The target was a MarR family transcriptional regulator from Mycobacteriales, or possibly one domain of it. Its site combined helices and loops, with exposed tryptophans and aliphatic side chains lying among charged ones. The binder was an antibody Fv.

Target sequence: MADSDGQGHLSIDRVYDARRGEGAEGVPDGAATFLVDRLWPRGVKKTDLRLTGWPRELTPSTTLRRQLHDGTLTWEQFGDAYRAELDGRHSAGELDDILTLLRQTLSERDVVLLFAGRDTVHTHARVLEDWLDGVL

Starting Fv: VH: EVQLVESGGGLVQPGGSLRLSCAASGFDFNLYKMSWVRQAPGKGPEWVANIKAQSGLKHYVDSVKGRFTISRDNAKNSLYLQMNSLRAEDTAVYYCARDDYVVGGPAYWGQGTLVTVSS VL: DIQMTQSPSSLSASVGDRVTVTCRASEFVEEDLNWYQQKPGKAPKVLIYAASLLQSGVPSRFSGSGSGTDFTLTISSLQPEDFATYYCQQNWKYPITFGQGTKLEIK

Backbone model:
Amino acid sequence: MADSDGQGHLSIDRVYDARRGEGAEGVPDGAATFLVDRLWPRGVKKTDLRLTGWPRELTPSTTLRRQLHDGTLTWEQFGDAYRAELDGRHSAGELDDILTLLRQTLSERDVVLLFAGRDTVHTHARVLEDWLDGVL
Amino acid sequence: EVQLVESGGGLVQPGGSLRLSCAASGFDFNLYKMSWVRQAPGKGPEWVANIKAQSGLKHYVDSVKGRFTISRDNAKNSLYLQMNSLRAEDTAVYYCARDDYVVGGPAYWGQGTLVTVSS
Amino acid sequence: DIQMTQSPSSLSASVGDRVTVTCRASEFVEEDLNWYQQKPGKAPKVLIYAASLLQSGVPSRFSGSGSGTDFTLTISSLQPEDFATYYCQQNWKYPITFGQGTKLEIK
């Protein structure tokens, strides 16, 4: 459903909760879905998702993912580093095309960012959603 | 339907120049990174260059840097490759390709235009 | 540059055969690996992306696997329309590079 100004709503959802069936649920009918994990989710067939995009350039680097998983970074440190990666890519013009697509899509439809991780509170998708709110 | 139609190929002598064009239709050209990929006879494809849709940021394979220029005209839905100082090893079919936001690389290809560099 | 090495360079097979083609990257590419099919006189066509995901319209007899540097394309039961040349391609870093190809011929 569009915002009060006619804009679609940006949200996140876990890919396993959003996973399809035809017309079935997790993702509202008409929403555009973007996978924001670097790697394809385990146990999800391509036919299970109808992605509008898979923007690897919006995901945390392999280095940051390893540092979070091995305990080198706390969640807060990871979030700060990931925002810095996004800021750097944005400054370099690497995100211009995907940001334009997201803005254009949001002018017409809701956008759902999909992620696979079990932790729905400490997920890079929330950091990304917040970062996107600031630049879209 | 994504459609990409290349033109501008032909026979040219070493040291000469050619300009390739690609007419795009069936999608919003303004949103997609575009590539040139070439394929010499009997060999695999070689990525040559790409150009981002909005910023116009360009990348080239080293062998063509300084000699080839990729450009686009979003108002005309067109992609170009200016090729200068041509060499025999530039002989190939040149394909226009559109990247895809799910595949992440050159996913839709035209049928190509032949460039032959020969004395 | 990341060199992509395919094996074998050619093979002959019969309709119904199971066919396996390998691709090795000279550097880590994680799963940023595509497979293309090319028939004579035609442009390459994406079959598989992200090492294992089928492009729309590609028959389920095609499958891909691998991660890091070693990748495999498999055709489980070869059909007449599958005789073509197959290329792998890494999308991990510039320059984007392709393998030299594997030509699959009818026996």
């Amino acid at each position: 459903m569009a915002d009060s100004d006619g804009q679609g709503h940006l949200s996140i959802d876990r890919v396993y909760d959003a996973r399809r069936g035809e017309g079935a649920e997790g993702v509202p009918d008409g929403a555009a879905t973007f996978l924001v994990d670097r790697l394809w989710p385990r146990g999800v067939k391509k036919t299970d998702l109808r992605l509008t995009g898979w923007p690897r350039e919006l995901t945390p680097s392999t280095t940051l993912r390893r540092q979070l998983h091995d305990g080198t970074l706390t969640w807060e440190q990871f979030g700060d580093a990931y925002r810095a990666e996004l800021d750097g890519r944005h400054s370099a013009g690497e995100l211009d095309d995907i940001l334009t697509l997201l803005r254009q899509t949001l002018s017409e439809r809701d956008v759902v960012l999909l992620f696979a991780g079990r932790d729905t509170v400490h997920t890079h998708a929330r950091v990304l959603e917040d970062w996107l709110d600031g630049v879209l | 339907e994504v459609q990409l139609v290349e033109s501008g190929g032909g026979l040219v002598q070493p040291g000469g120049s050619l300009r390739l064009s690609c007419a795009a239709s069936g999608f919003d050209f303004n949103l997609y990174k575009m590539s040139w990929v070439r394929q010499a006879p009997g060999k695999g494809p070689e990525w040559v260059a790409n150009i981002k849709a909005q910023s116009g940021l360009k990348h080239y394979v080293d062998s063509v840097k300084g000699r080839f220029t990729i450009s686009r005209d979003n108002a005309k839905n067109s992609l170009y490759l200016q090729m200068n100082s041509l060499r025999a090893e530039d002989t190939a079919v040149y394909y226009c390709a559109r990247d895809d936001y799910v595949v992440g690389g050159p996913a839709y290809w035209g049928q190509g235009t032949l460039v032959t560099v020969s004395s | 540059d990341i060199q992509m090495t395919q094996s074998p360079s050619s093979l002959s097979a019969s309709v119904g055969d199971r066919v396996t083609v390998t691709c090795r990257a000279s550097e880590f590419v994680e799963e940023d690996l595509n497979w293309y099919q090319q028939k004579p006189g035609k442009a390459p066509k994406v079959l598989i992306y992200a090492a294992s995901l089928l492009q729309s319209g590609v028959p389920s007899r095609f499958s891909g696997s691998g991660s890091g540097t070693d990748f495999t394309l498999t055709i489980s039961s070869l059909q007449p329309e599958d005789f073509a040349t197959y290329y792998c391609q890494q999308n991990w870093k510039y320059p984007i590079t392709f393998g030299q190809g594997t030509k699959l011929e009818i026996k």

H: and L: mark heavy- and light-chain residues, numbered sequentially along each chain, and residues without a prefix belong to the target. The heavy chain faced a helix carrying Asp97, Thr100 and Gln104, while the light chain faced Arg38, Trp40 and Trp54. All structures and binding outcomes here were computed, and none was measured.

The first design combined L:E30S and L:Y49D, and was predicted to bind far less tightly than the running best, then the starting Fv. L:Glu30 in CDR-L1 had formed salt bridges with Arg38 and Arg65, hydrogen bonded to Thr62 and rested against Leu39. The framework residue L:Tyr49 had lain against Lys46 and Trp54. The variant had no reliable pose, plausibly because serine gave up the charge and aspartate the aromatic surface.

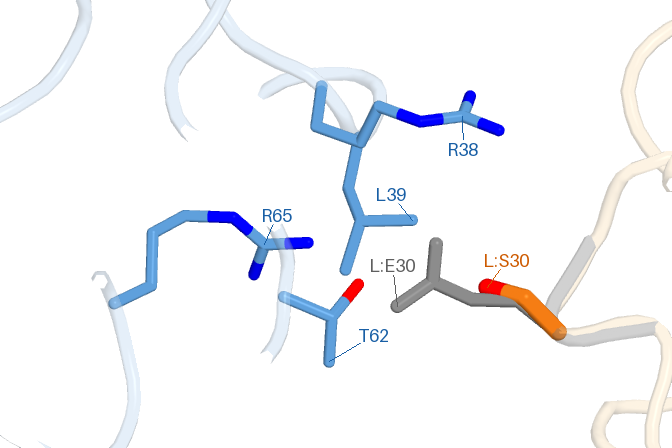
L:E30S, laid onto the earlier pose near Arg38, Leu39, Thr62 and Arg65, with the old side chain gray, the new one orange and target residues blue. Only one of the repeated predictions is pictured each time, with dashes for its possible hydrogen bonds; the text counts only contacts that most of the models share.

H:D28S, H:V103Y and L:A50I sent predicted binding sharply down. H:Asp28 had only grazed Gln104, and H:Val103 had grazed Arg56, while L:Ala50 sat against Trp54. No dependable pose remained. Isoleucine or tyrosine may have been too bulky for the space, though the three changes could not be separated.

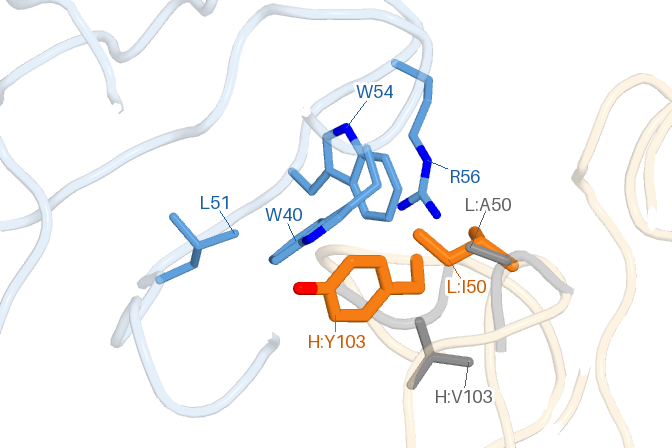
L:A50I and H:V103Y, laid onto the earlier pose near Trp40, Leu51, Trp54 and Arg56.

With L:D32E and L:L53I, the modelled binding was much weaker than that of the running best. L:Asp32 had paired with Arg38, and L:Leu53 in CDR-L2 had nestled against Trp40 and Trp54. Both mutations were conservative, yet the complex became uncertain. Glutamate reaches one carbon farther and isoleucine branches closer to the backbone, so geometry probably mattered at one or both positions.

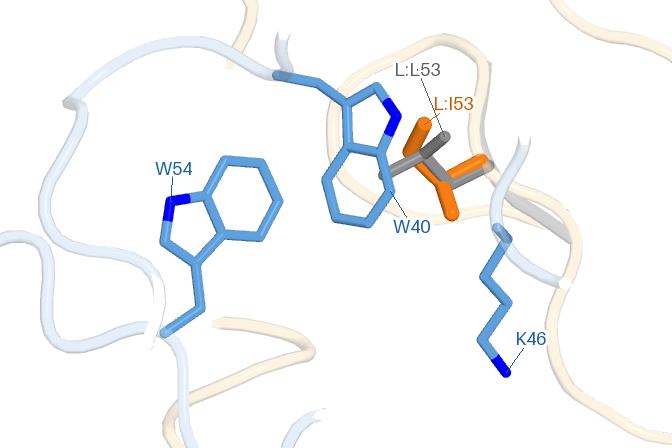
L:L53I, laid onto the earlier pose near Trp40, Lys46 and Trp54.

The design carrying H:L31D and L:D32E was expected to bind far less tightly. It put a charge where H:Leu31 had packed against Gln104, and again lengthened the acid that paired with Arg38. The model could not place it with confidence. A second loss involving L:D32E cast suspicion on that mutation without isolating it.

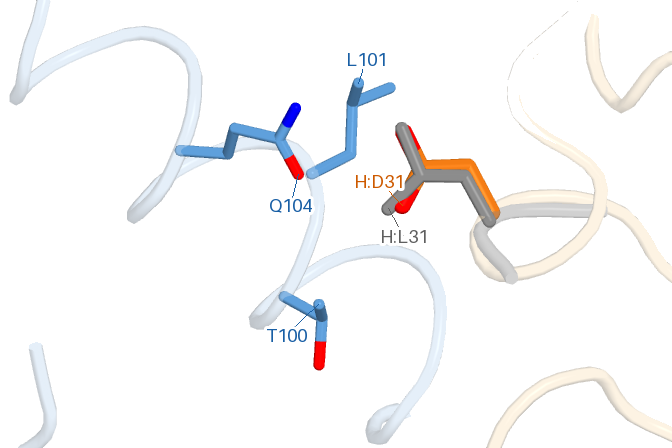
H:L31D, laid onto the earlier pose near Thr100, Leu101 and Gln104.

H:D28K and L:S52G raised predicted binding, and both were carried forward. H:Asp28 had brushed Gln104, whereas the lysine also reached Glu108, though only lightly. Replacing an acid with a base near a target glutamate made electrostatic sense. L:52 had no lasting target contact as serine or glycine, so the lysine was the likelier contributor, although it was not tested alone.

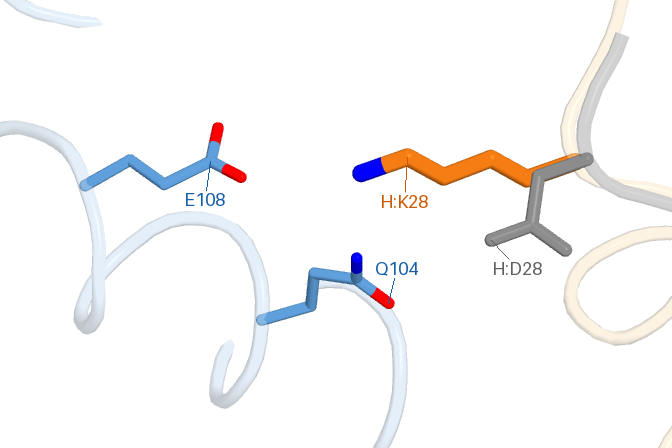
H:D28K beside Gln104 and Glu108.

Set against this new running best, H:L31R with H:Q54H gave much weaker computed binding. H:Leu31 had been lightly touching Thr100, Leu101 and Gln104. H:Gln54 in CDR-H2 had leaned on Thr100 and hydrogen bonded through its backbone to Asp97. The pose was no longer trustworthy, perhaps because a long charged side chain or a rigid ring fitted poorly against the helix.

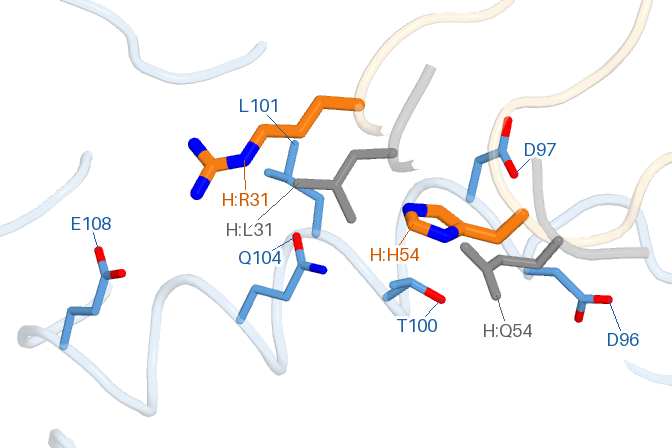
H:Q54H and H:L31R near Asp97, Thr100, Leu101 and Gln104.

The H:K28T and L:S56Q design was predicted to bind less tightly than the running best. Threonine lost the light contacts that H:Lys28 had made with Gln104 and Glu108, while L:56 skimmed Lys46 as either serine or glutamine. This was consistent with a benefit from a long, positive side chain at H:28.

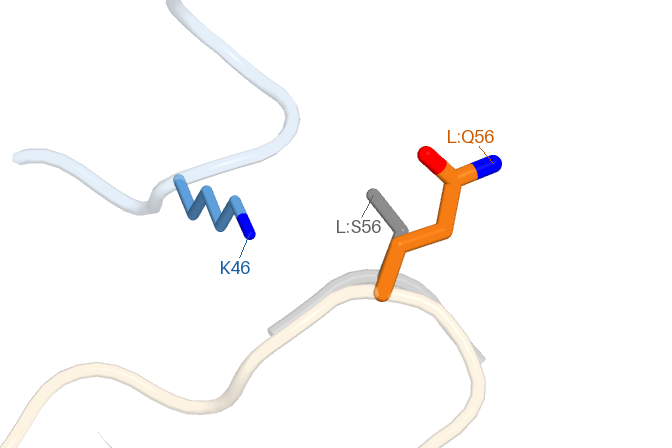
L:S56Q beside Lys46.

L:A50G with L:L53F brought a large drop in predicted binding and left no convincing pose. L:Ala50 had touched Trp54, and L:Leu53 both tryptophans. Glycine removed a methyl group and phenylalanine added a broad ring, so one change may have left a gap and the other crowded the patch.

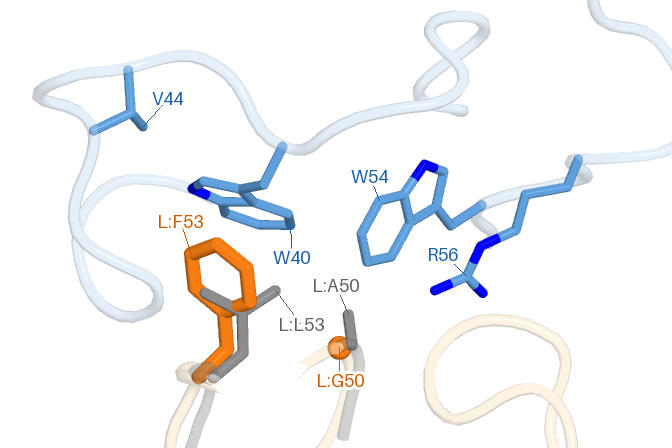
L:L53F and L:A50G near Trp40, Val44, Trp54 and Arg56.

For L:E30Y with L:Y49E, modelled binding was far weaker, and the placement was unreliable. Tyrosine could not replace the salt bridge from L:Glu30 to Arg65. Glutamate at L:49 might have suited Lys46, but it removed the ring that had covered Trp54. As in the first design, either loss could have been responsible.

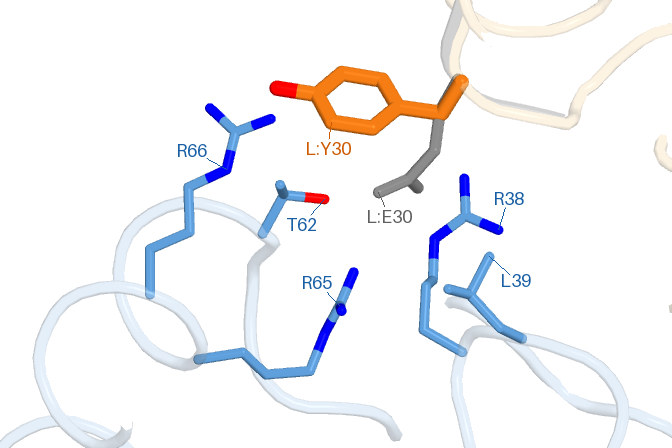
L:E30Y, laid onto the earlier pose near Arg38, Leu39, Thr62 and Arg65.

The combination of H:K28D and L:L53N was expected to bind much less tightly, and yielded no firm pose. It returned an acid to the neighborhood of Glu108 and set a polar amide where leucine had met Trp40 and Trp54. The starting Fv had docked with H:Asp28, so that reversion alone seemed an unlikely explanation.

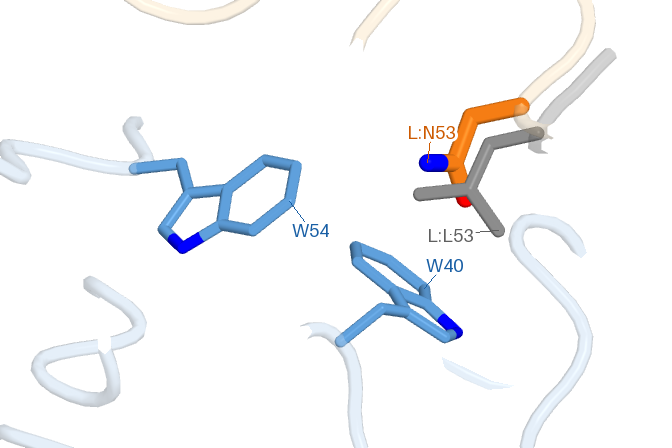
L:L53N beside Trp40 and Trp54.

H:K28T, H:Q54Y and H:V103Y took computed binding steeply down. The lysine near Glu108 was removed, and large rings replaced the glutamine on Thr100 and the valine at the edge of Arg56. No credible pose emerged. Since H:K28T had appeared earlier in a design that still docked, one or both tyrosines were the stronger suspects.

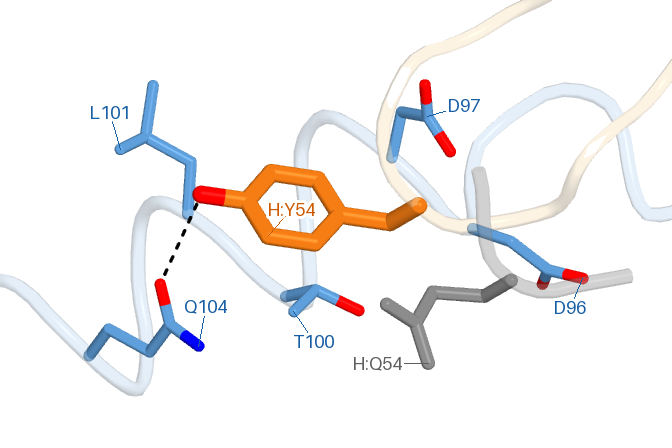
H:Q54Y near Asp96, Asp97, Thr100 and Gln104.

With H:K52R and L:L53N, predicted binding was weaker than that of the running best. Arginine reproduced the contacts of H:Lys52, hydrogen bonding to the Glu94 backbone and lying against Glu94 and Asp97. L:Asn53 kept Trp40 but lost Trp54, the most visible reason for the decline. Asparagine there was thus compatible with a pose, but seemed to cover less of the aromatic patch than leucine.

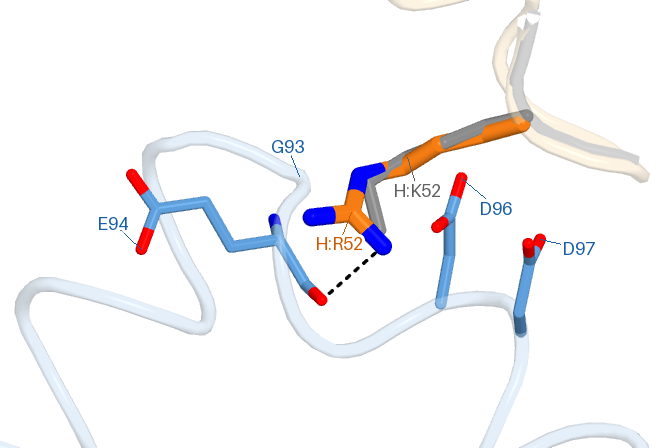
H:K52R near Gly93, Glu94, Asp96 and Asp97.

The design with H:L31T, H:Q54R and H:Y101L was predicted to bind far less tightly. H:Tyr101 in CDR-H3 had made a backbone-to-backbone hydrogen bond with Trp54 and packed against Ile98 and Leu101. Leucine could in principle keep that bond, but offered less surface. The other two mutations altered side chains near Thr100, and with the pose unresolved, the cause could not be assigned.

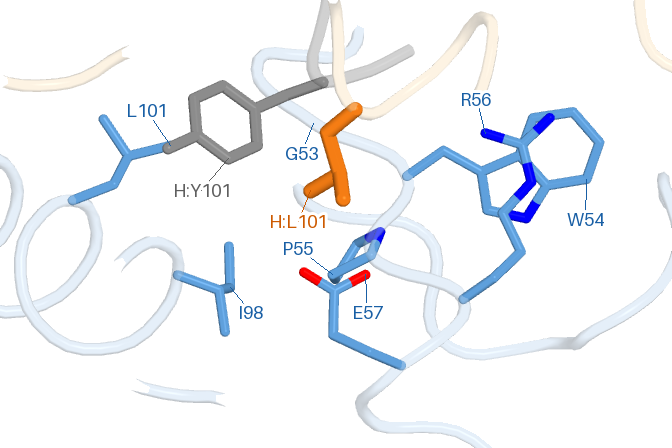
H:Y101L, laid onto the earlier pose near Trp54, Arg56, Ile98 and Leu101.

H:N30F and L:W92F increased predicted binding, and both entered the running best. H:Asn30 had made no persistent contact, while the phenylalanine grazed Gln104, and neighboring H:Leu31 now packed against Leu101. In CDR-L3, L:Trp92 had brushed Arg38 and Thr62, and the smaller ring brushed only Arg38. A closer fit of CDR-H1 to the helix may have helped, but these small contact changes did not fully explain the gain.

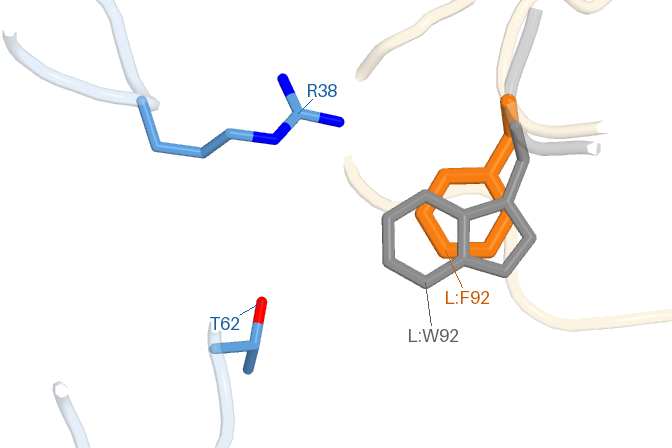
L:W92F beside Arg38 and Thr62.

For H:K52G, H:A53S and H:Q54K, modelled binding was tighter than that of the running best, and all three were kept. Glycine gave up the lysine's hydrogen bond to Glu94 and retained only a slight touch on Asp97. H:Ser53 kept its backbone hydrogen bond to Asp97 and added a second. H:Lys54 stayed against Thr100 but lost the backbone bond to Asp97.

Nearby, H:Lys33 gained a salt bridge with Asp97, H:Tyr101 came against the same residue and H:Leu57 met Glu94, while H:Ser55 left Asp96. Removing the long side chain at H:52 may have let its neighbors close around Asp97, though the credit belonged to the three mutations together.

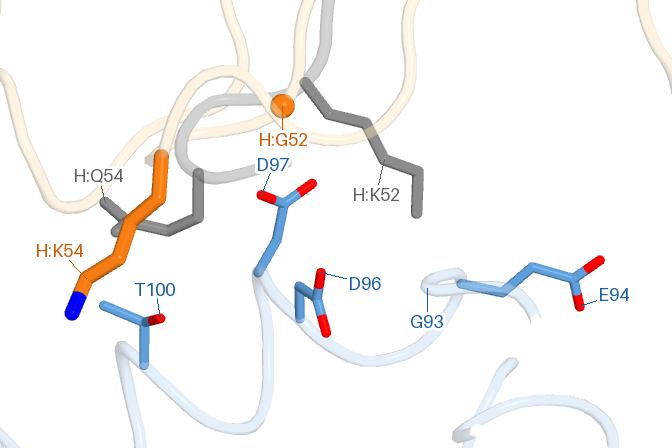
H:K52G and H:Q54K near Glu94, Asp96, Asp97 and Thr100.

The H:K28R, H:F30D and L:E30L design was expected to bind much less tightly. By this point H:Lys28 formed a salt bridge with Glu108, which arginine might have preserved. Aspartate, however, replaced the ring near Gln104, and leucine could not pair with Arg38 and Arg65 as L:Glu30 had. The docking became uncertain, as it had whenever that glutamate was replaced.

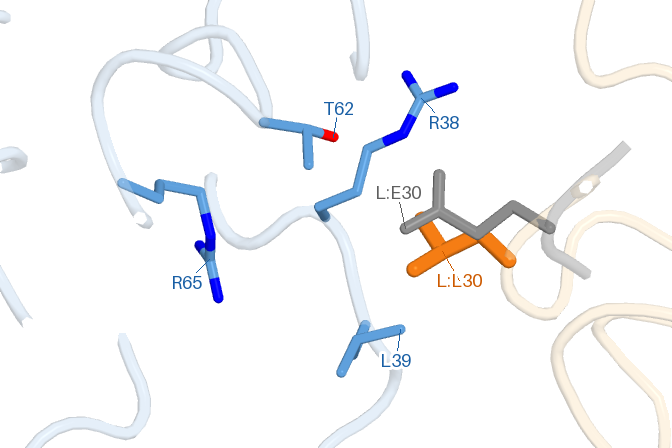
L:E30L near Arg38, Leu39, Thr62 and Arg65.

H:L31Y with H:S53N lowered predicted binding greatly and left no well-defined pose. H:Leu31 had been seated against Thr100, Leu101 and Gln104, and H:Ser53 had held Asp97 with two hydrogen bonds. Both replacements were larger, so crowding against the helix was a reasonable inference.

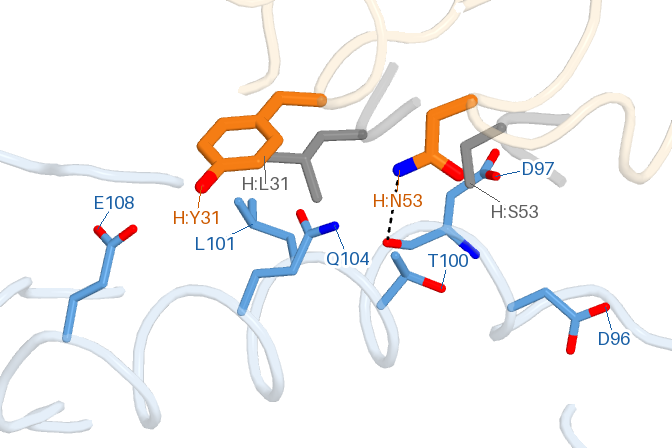
H:L31Y and H:S53N near Asp97, Thr100, Leu101 and Gln104.

The best design overall carried H:D28K, H:N30F, H:K52G, H:A53S, H:Q54K, L:S52G and L:W92F. It had a confidently modelled interface and was predicted to bind far more tightly than the starting Fv.

Final Fv: VH: EVQLVESGGGLVQPGGSLRLSCAASGFKFFLYKMSWVRQAPGKGPEWVANIGSKSGLKHYVDSVKGRFTISRDNAKNSLYLQMNSLRAEDTAVYYCARDDYVVGGPAYWGQGTLVTVSS VL: DIQMTQSPSSLSASVGDRVTVTCRASEFVEEDLNWYQQKPGKAPKVLIYAAGLLQSGVPSRFSGSGSGTDFTLTISSLQPEDFATYYCQQNFKYPITFGQGTKLEIK

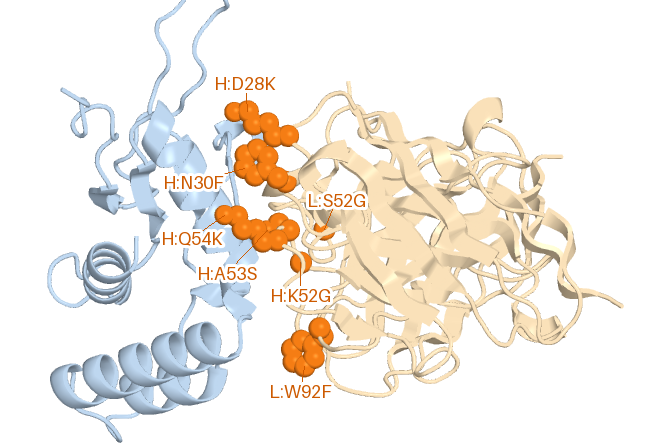
The whole final complex, with the target pale blue, the binder pale orange and side chains that differ from the start shown as orange spheres.

Along the target helix, the predictions favored positive charge facing the acids, with H:Lys28 at Glu108 and H:Lys33 at Asp97. They also favored small residues at H:52 and H:53, the latter a hydrogen-bonding serine, in combination with H:Lys54 on Thr100. Leucine suited H:31, against Thr100, Leu101 and Gln104. In CDR-H3, H:Tyr101 covered Ile98 and Leu101, and it and H:Val102 made backbone hydrogen bonds to Trp54 and Arg56, respectively.

On the light chain, the predictions favored keeping the acids L:Glu30, facing Arg38 and Arg65, and L:Asp32, facing Arg38. The tryptophan patch preferred the close-fitting hydrophobic surface of L:Tyr49, L:Ala50 and L:Leu53, with L:Leu54 and L:Ser56 hydrogen bonding to nearby Lys46.

The models argued against neutralizing L:Glu30, lengthening L:Asp32, reshaping the side chains on the tryptophans, replacing H:Leu31, or putting rings at H:54 or H:103. Because mutations always came in groups, these preferences were firmer for each patch than for any single residue.